# Editing a minibinder against pyridoxamine 5'-phosphate oxidase

The target is pyridoxamine 5'-phosphate oxidase from Arthrobacter.

Target sequence: MLTNEDSATEDLNKVLTIINSHRICMFTTQGPDGLLSHPMTVAKVEDSGELWFLSSAGTSPVEQAQLAPEVNLSFAGKDQWLSLHGQAAVITSEAKARELWNPAAAAFYPDGPESKELVLIRVRPDGAQYWESPGGVLATVFKWAKARISGERIDAGESGTVDL

Starting minibinder sequence: SEEAKQAFLEELAQFVYNYIEKQVNQALANGASESYIDYLIQLGLDYLDIAEEMGAYKKVIKKYADKLKELKAEALAAMN

Structure prediction before any mutation:
């Protein structure tokens, strides 16, 4: 029987699944009056666990991350929570900005990936911890059970913790 | 086959009960409120209803629903 344990790297697929299910996180930085959090949308999460954000130069999380790169990203959904900590870097790269570019970004940055105010934040995770509510565990198990009865295949890495 | 399906659904119902029992025992050890215990029990009953909707026999569902009700009574007694 698999149990839900804290893990830095062995549960990477679970961490990626939570991030992809809850694209907006509270991005916590060290501010002058203590820890401060801002909602930020994950532009991309790499298979390595690295996260990318599009942001604007001169905003609070960008400036604070430049001064103190240790950050925490928290993701919260109905039945799942993730706390990820790591090292932030503020990066200017037109090539990476083009890679991350999407129609929503165009609404905020009309000059495109070469916008002067556009910066990227890259977070390299040092570790993560996640939690699931009892309702979340049961929902996952029943999703798998329904697929089993219907003959539908469940994607790899998304198998439940059912020990039948 | 229908026999295999029913065996699977009975194991699923048993899993629901065993999981809720574990959660209730942990909650009692952590000093949880009566309302949280009620929540856990109802969660188990709700998922047993889903197992019945998936085709589990009524007698299997009643068996585990009765066990959840016994668990609730035992948990509330332990809180006094």
């Amino acid at each position: 029987m698999l149990t839900n344990e804290d893990s830095a790297t062995e549960d990477l697929n679970k961490v990626l699944t939570i991030i992809n299910s809850h694209r907006i996180c509270m991005f916590t930085t060290q501010g002058p009056d203590g820890l401060l959090s801002h909602p930020m949308t994950v532009a991309k999460v790499e298979d390595s666990g690295e996260l990318w954000f599009l942001s604007s130069a001169g905003t609070s999380p960008v400036e604070q991350a430049q001064l103190a790169p240790e950050v925490n990203l928290s993701f919260a959904g109905k039945d799942q929570w993730l706390s990820l900590h790591g090292q932030a870097a503020v990066i200017t790269s037109e090539a990476k900005a083009r890679e991350l570019w999407n129609p929503a970004a165009a609404a905020f940055y009309p000059d495109g990936p070469e916008s002067k105010e556009l910066v990227l934040i890259r977070v390299r995770p040092d570790g993560a911890q996640y939690w699931e509510s009892p309702g979340g565990v049961l929902a996952t198990v029943f999703k798998w059970a329904k697929a089993r009865i219907s003959g539908e295949r469940i994607d790899a890495g998304e198998s439940g913790t059912v020990d039948l | 086959s229908e026999e295999a399906k029913q065996a699977f659904l009975e194991e699923l119902a048993q899993f629901v009960y065993n999981y809720i029992e574990k959660q209730v025992n942990q909650a009692l050890a952590n000093g949880a409120s009566e309302s949280y215990i009620d929540y856990l029990i109802q969660l188990g009953l709700d998922y047993l209803d889903i197992a019945e909707e998936m085709g589990a026999y009524k007698k299997v569902i009643k068996k585990y629903a009765d066990k959840l009700k016994e668990l609730k009574a035992e948990a509330l007694a332990a809180m006094n």

Every structure and every effect on binding described here comes from computed models of the complex, and none is measured.

## Mutant 1: positions 16, 26 and 54

The edits are V to M at position 16, Q to R at position 26 and M to L at position 54. Predicted binding after these edits is about the same as that of the parent, the best design so far.

On the binder's first helix, M16 keeps the contact with target F142 and adds L138. Q26 has no steady partner, whereas R26 forms a salt bridge with target E5 and a hydrogen bond to Y130. On the second helix, L54 keeps target K146 but trades F142 and A145 for I149. Elsewhere, binder I20 gains target L138, while binder F15 loses L138 and binder A51 loses F142. Gains and losses may cancel, and the starting design remains the parent.

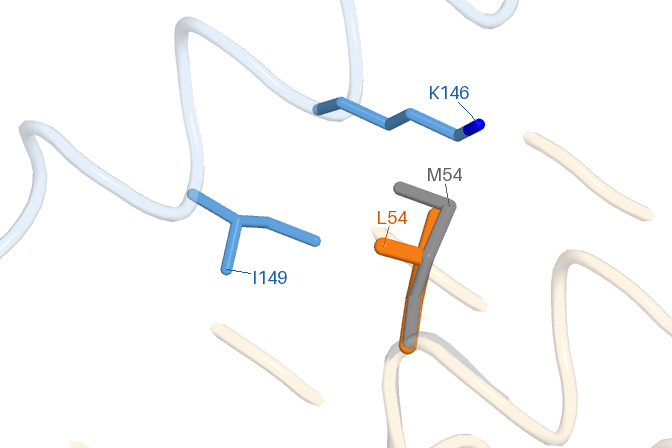
M to L at position 54 beside target K146 and I149, with the old side chain in gray, the new one in orange and target residues in blue. Here and below, any dashes link polar atoms that lie close in one sampled model; a bond that most other predictions lack is treated as absent in the text.

## Mutant 2: position 1

The edit is S to G at position 1. The modelled interaction of this mutant keeps roughly the strength of the parent's.

Neither residue makes steady contact with the target from this loop at the binder's N terminus, so removing the side chain probably has little to disturb. The edit is not kept.

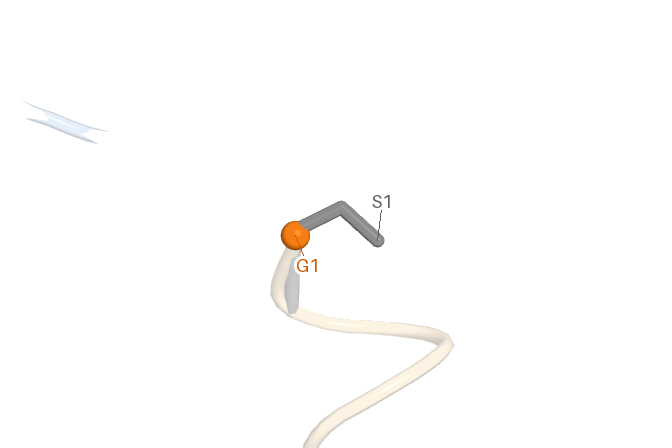
S to G at position 1, with no target residue close enough to be drawn.

## Mutant 3: positions 8, 11 and 51

Introducing F to M at position 8, E to K at position 11 and A to G at position 51 leaves predicted affinity essentially unchanged.

In the first helix, F8 rests against target W144, A145, R148 and I149. M8 keeps all but W144, suggesting that a flexible hydrophobic chain can stand in for the ring. Binder E11 only grazes target L164, and K11 has no steady partner. In the second helix, G51 lacks the methyl group that A51 sets against target F142 and retains only a faint contact. These small losses appear tolerable, and the parent stays.

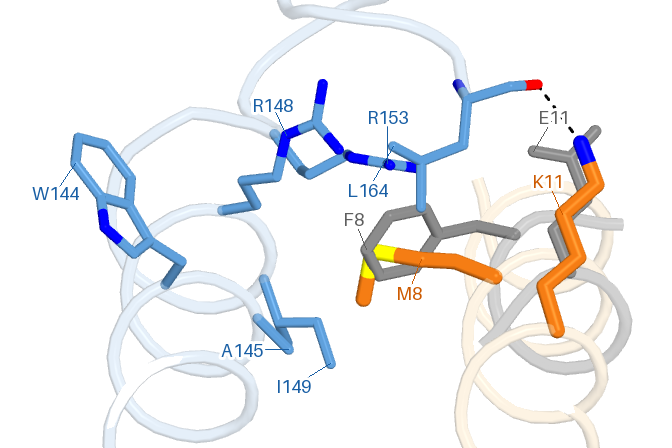
F to M at position 8 and E to K at position 11, with target W144, A145, R148, I149, R153 and L164.

## Mutant 4: position 26

The mutant with Q to R at position 26 alone is predicted to behave as a binder about equivalent to the parent.

Where Q26 has no steady contact, R26 just brushes target Y130, and the salt bridge of mutant 1 does not appear. Binder Y19 gains a hydrogen bond to target E132. The long arginine side chain seems to lack a settled partner in this design, and the edit is not kept.

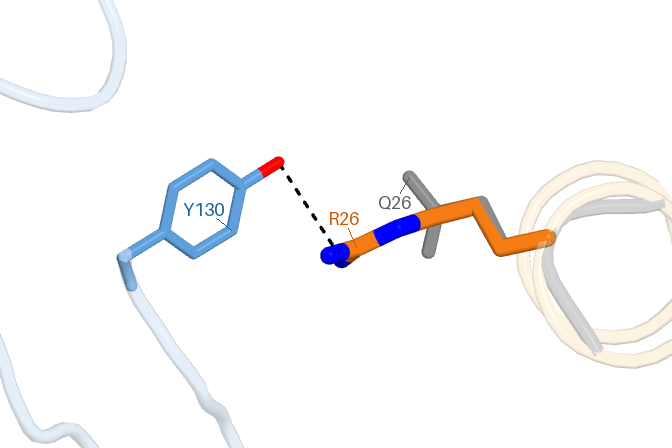
Q to R at position 26, with target Y130.

## Mutant 5: position 20

When I to T at position 20 is introduced into the parent, modelled binding is essentially unchanged.

I20, in the first helix, makes only slight contact with target L138, and the smaller, more polar T20 has no steady contact. A residue so marginal to the interface probably has little to lose. The parent is retained.

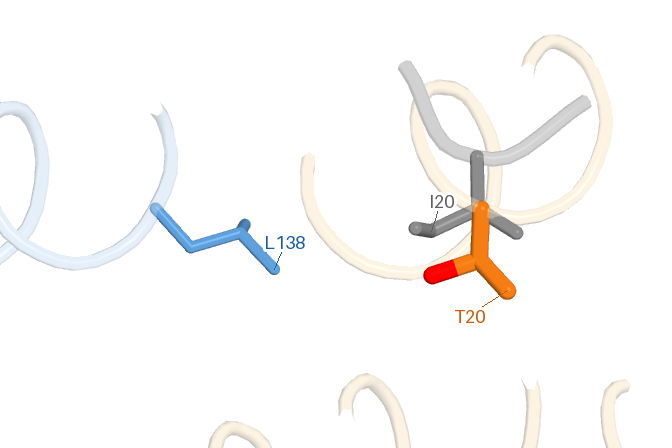
I to T at position 20, with target L138.

## Mutant 6: position 47

Predicted binding after Y to D at position 47 is far weaker.

Y47 projects from the second helix onto target L138, A139 and F142, a hydrophobic patch on a helix. The mutant cannot be placed reliably on the target, so its contacts are unknown. Aspartate is short and charged, and the likely problem is that it removes the ring covering this patch while offering a carboxylate that is costly to bury. The edit is discarded.

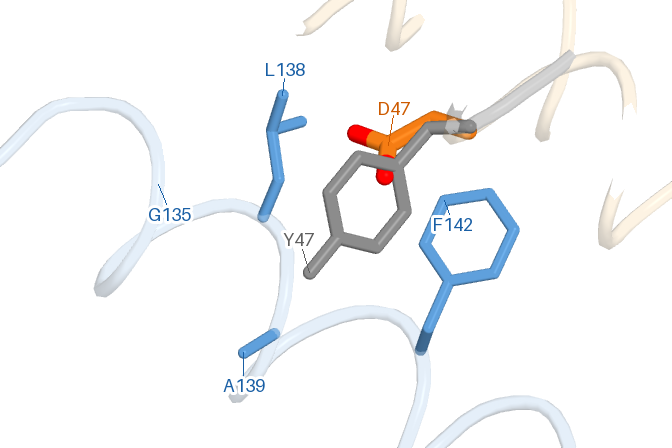
Y to D at position 47, laid onto the parent's pose, with target G135, L138, A139 and F142.

## Mutant 7: position 47

With Y to F at position 47, the computed interaction holds at about the strength of the parent's.

F47 meets the same target residues as Y47: L138, A139 and F142. Read alongside mutant 6, this suggests that the large hydrophobic ring is what matters and that the hydroxyl is dispensable in this parent. Y47 stays.

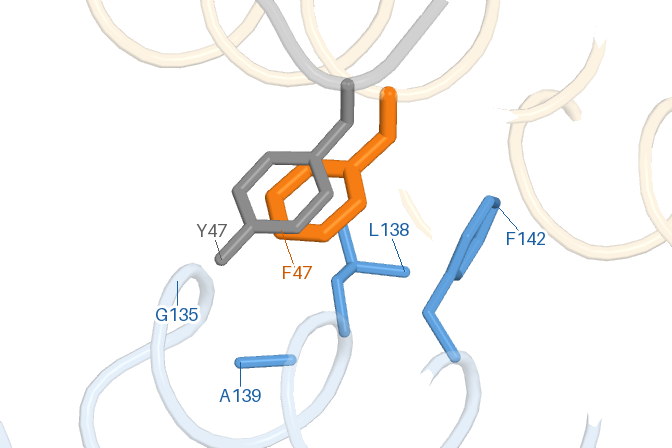
Y to F at position 47, with target G135, L138, A139 and F142.

## Mutant 8: positions 15, 19 and 54

Introducing F to V at position 15, Y to K at position 19 and M to A at position 54 sharply decreases predicted affinity.

In the parent, F15 covers target L138 and V141, Y19 covers P134, V137 and L138, and M54 lies against F142, A145 and K146. The mutant yields no trustworthy model of the complex. Shrinking hydrophobic side chains and replacing a ring with a charge plausibly strips cover from much of the target helix, but no single edit can be blamed. None is carried forward.

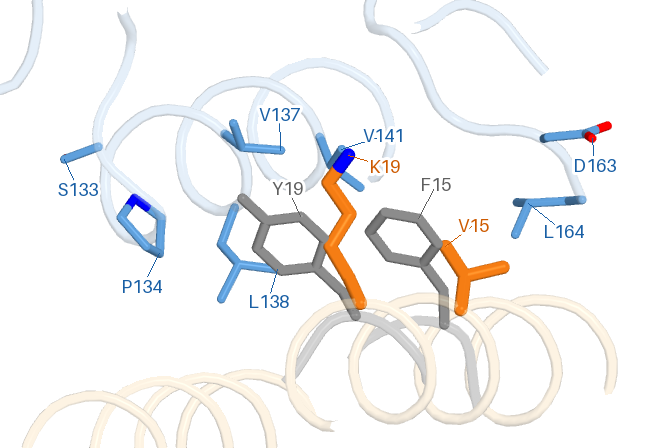
Y to K at position 19 and F to V at position 15, laid onto the parent's pose, with target residues including P134, V137, L138 and V141.

## Mutant 9: position 54

The mutant with M to L at position 54 alone is expected to bind about as well as the parent.

L54 keeps target F142 and K146 and exchanges A145 for I149. Leucine and methionine are hydrophobic and similar in size, which probably makes them interchangeable here. The parent is unchanged.

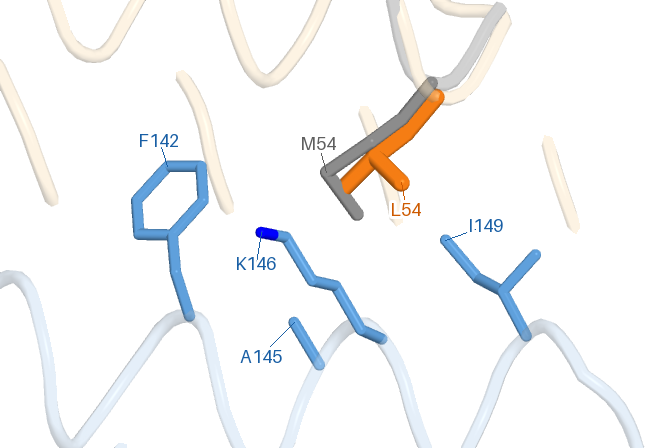
M to L at position 54, with target F142, A145, K146 and I149.

## Mutant 10: positions 23, 47 and 54

When Q to L at position 23, Y to D at position 47 and M to L at position 54 are introduced together, predicted binding is greatly weakened.

The parent's Q23 touches target P134, while Y47 and M54 flank F142. No dependable bound arrangement emerges for the mutant. D47 is the likely cause, since it produces a similarly large drop alone and L54 alone is neutral. The effect of L23 cannot be separated out, and the edits are dropped.

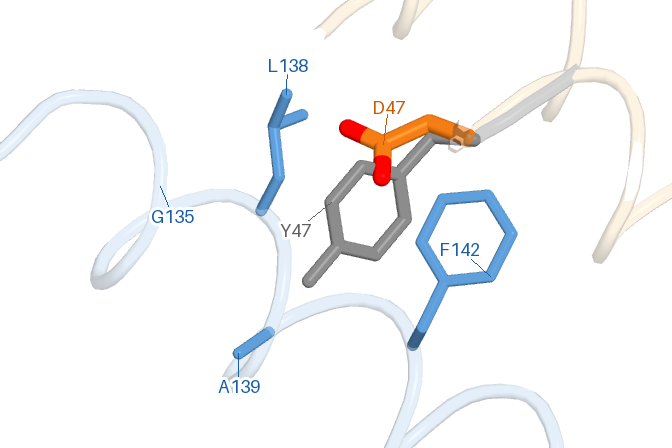
Y to D at position 47, laid onto the parent's pose, with target G135, L138, A139 and F142.

## Mutant 11: positions 20, 36 and 54

The edits are I to T at position 20, Y to F at position 36 and M to L at position 54. Predicted binding after these edits is stronger.

Y36, in the second helix, only skims target P134. F36 instead settles against W81 and W131, aromatic residues on the target's strands that suit a nonpolar ring. T20 lightly touches target P134 and L138, and L54 keeps F142 and K146 while losing A145.

Contacts shift elsewhere too. Binder K5, F15 and V16 gain target I149, V137 and L138, respectively, while binder Y19, L40 and L43 lose L138, P134 and G135. Because T20 and L54 are each neutral alone, F36 is the likeliest source of the gain, although the edits may cooperate. This mutant becomes the parent, with all three edits.

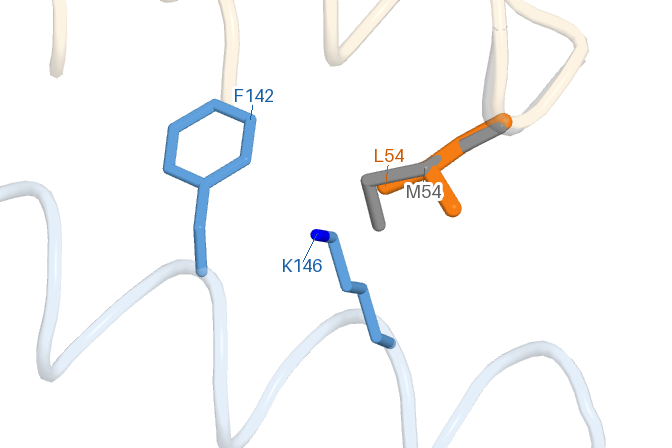
M to L at position 54, with target F142 and K146.

## Mutant 12: position 26

With Q to R at position 26, the modelled interaction gains strength over the new parent's.

In this parent, Q26 already lies against target Y130 and hydrogen bonds to the backbone of E132. R26 gives up that bond, but keeps the Y130 contact, adds a hydrogen bond to it and forms a salt bridge with target D11. Binder Y19 gains a hydrogen bond to target E132, and binder T20 and L40 make firmer contact with P134.

The same edit is neutral in mutant 4, and a salt bridge to target E5 brings no net gain in mutant 1. Arginine therefore seems to help only in the right setting, perhaps once F36 holds this end of the binder near the target's strands. This mutant becomes the parent.

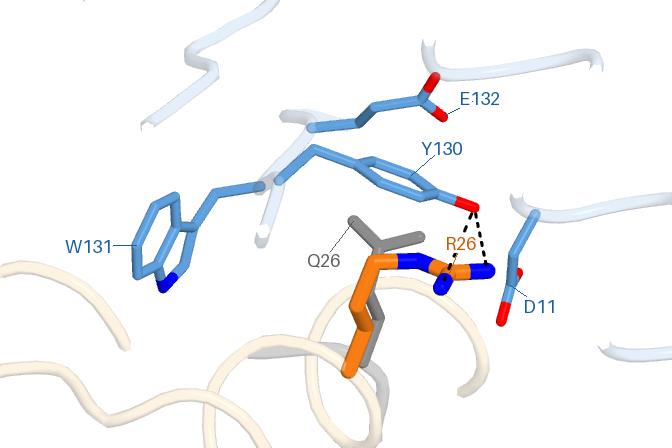
Q to R at position 26, with target D11, Y130, W131 and E132.

## Mutant 13: position 5

Introducing K to P at position 5 leaves computed affinity about where it is.

K5 has only a glancing contact with target I149, and P5 an equally faint one with E152. Proline usually disrupts helices, but this close to the start of the first helix it probably does little harm. The edit is not kept.

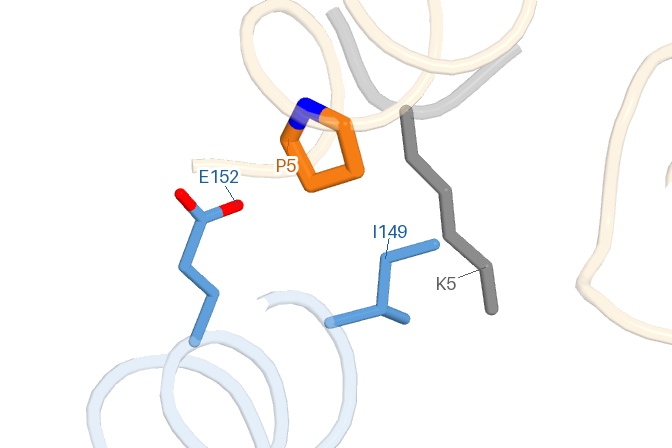
K to P at position 5, with target I149 and E152.

## Mutant 14: positions 11, 16 and 47

The mutant with E to I at position 11, V to W at position 16 and Y to F at position 47 is predicted to be a severely compromised binder.

In the parent, E11 has no steady target contact, V16 fits against target L138 and F142, and Y47 covers L138, A139 and F142 while hydrogen bonding to the backbone of A139. The mutant's placement is too uncertain to assign contacts.

Crowding by W16 is a plausible cause, since tryptophan is much bulkier than valine or the methionine tolerated in mutant 1. However, F47 cannot make the hydrogen bond to A139, so its neutrality in mutant 7 may not carry over, and I11 is untested alone. The parent stays.

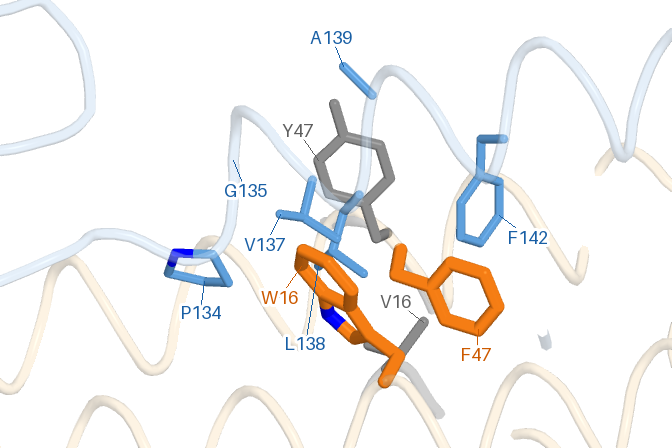
Y to F at position 47 and V to W at position 16, laid onto the parent's pose, with target P134, G135, V137, L138, A139 and F142.

## Mutant 15: position 36

When F to Y at position 36 is introduced into the parent, predicted binding is greatly weakened.

The restored tyrosine leaves target W81 and W131 and again only skims P134. Binder F15, V16 and T20 lose target V137, L138 and P134, respectively. Binder Y19 and L43 regain L138 and G135, and binder Q23 forms a hydrogen bond to target E132.

This single edit isolates the importance of F36 in this parent. The hydroxyl probably cannot be accommodated against the tryptophans, whether for its bulk or its polarity, so the interface slips back toward its starting arrangement. F36 is retained.

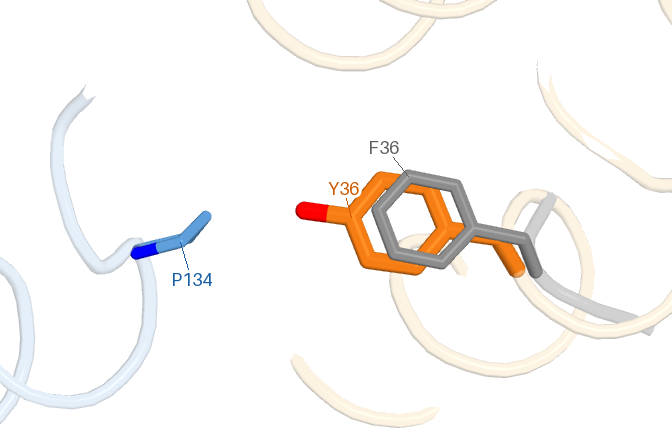
F to Y at position 36, with target P134.

## What this target wants from a binder

The best design is mutant 12, which carries T20, R26, F36 and L54. Its modelled interface is confident, and its predicted binding is far stronger than that of the starting design.

Final sequence: SEEAKQAFLEELAQFVYNYTEKQVNRALANGASESFIDYLIQLGLDYLDIAEELGAYKKVIKKYADKLKELKAEALAAMN

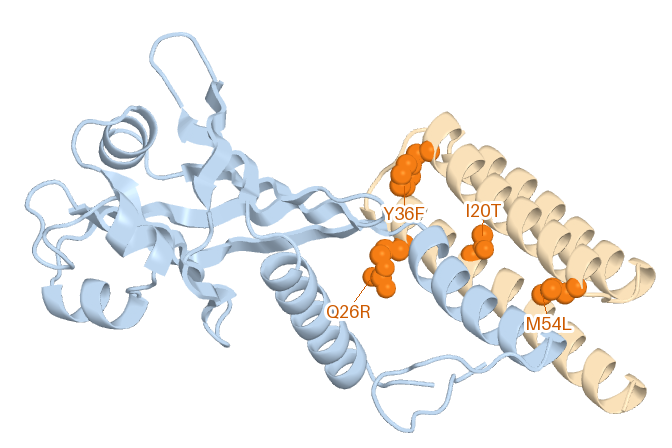
The final complex, with the target in pale blue, the binder in pale orange and side chains that differ from the start as orange spheres.

The predictions favor a broad hydrophobic cover over the target's helical surface from P134 to I149. Binder F8, L9, L12, F15, V16 and Y19 supply it from the first helix, and L40, L43, Y47, I50, A51 and L54 from the second. Position 47 does well with an aromatic ring, and position 54 accepts methionine or leucine. Methionine is also tolerated at positions 8 and 16, in combination with other edits.

At the target's strands, the models favor phenylalanine at binder position 36, against W81 and W131. With it in place, arginine at position 26 adds polar links to target D11 and Y130. Nearby, binder Y19, N30 and G31 hydrogen bond to target E132, Y130 and W131, respectively. Binder positions 1, 5 and 20 appear permissive.

The predictions argue most clearly against aspartate at position 47 and tyrosine at position 36. Less directly, they discourage tryptophan at position 16 and the joint replacement of binder positions 15, 19 and 54 with smaller or charged residues.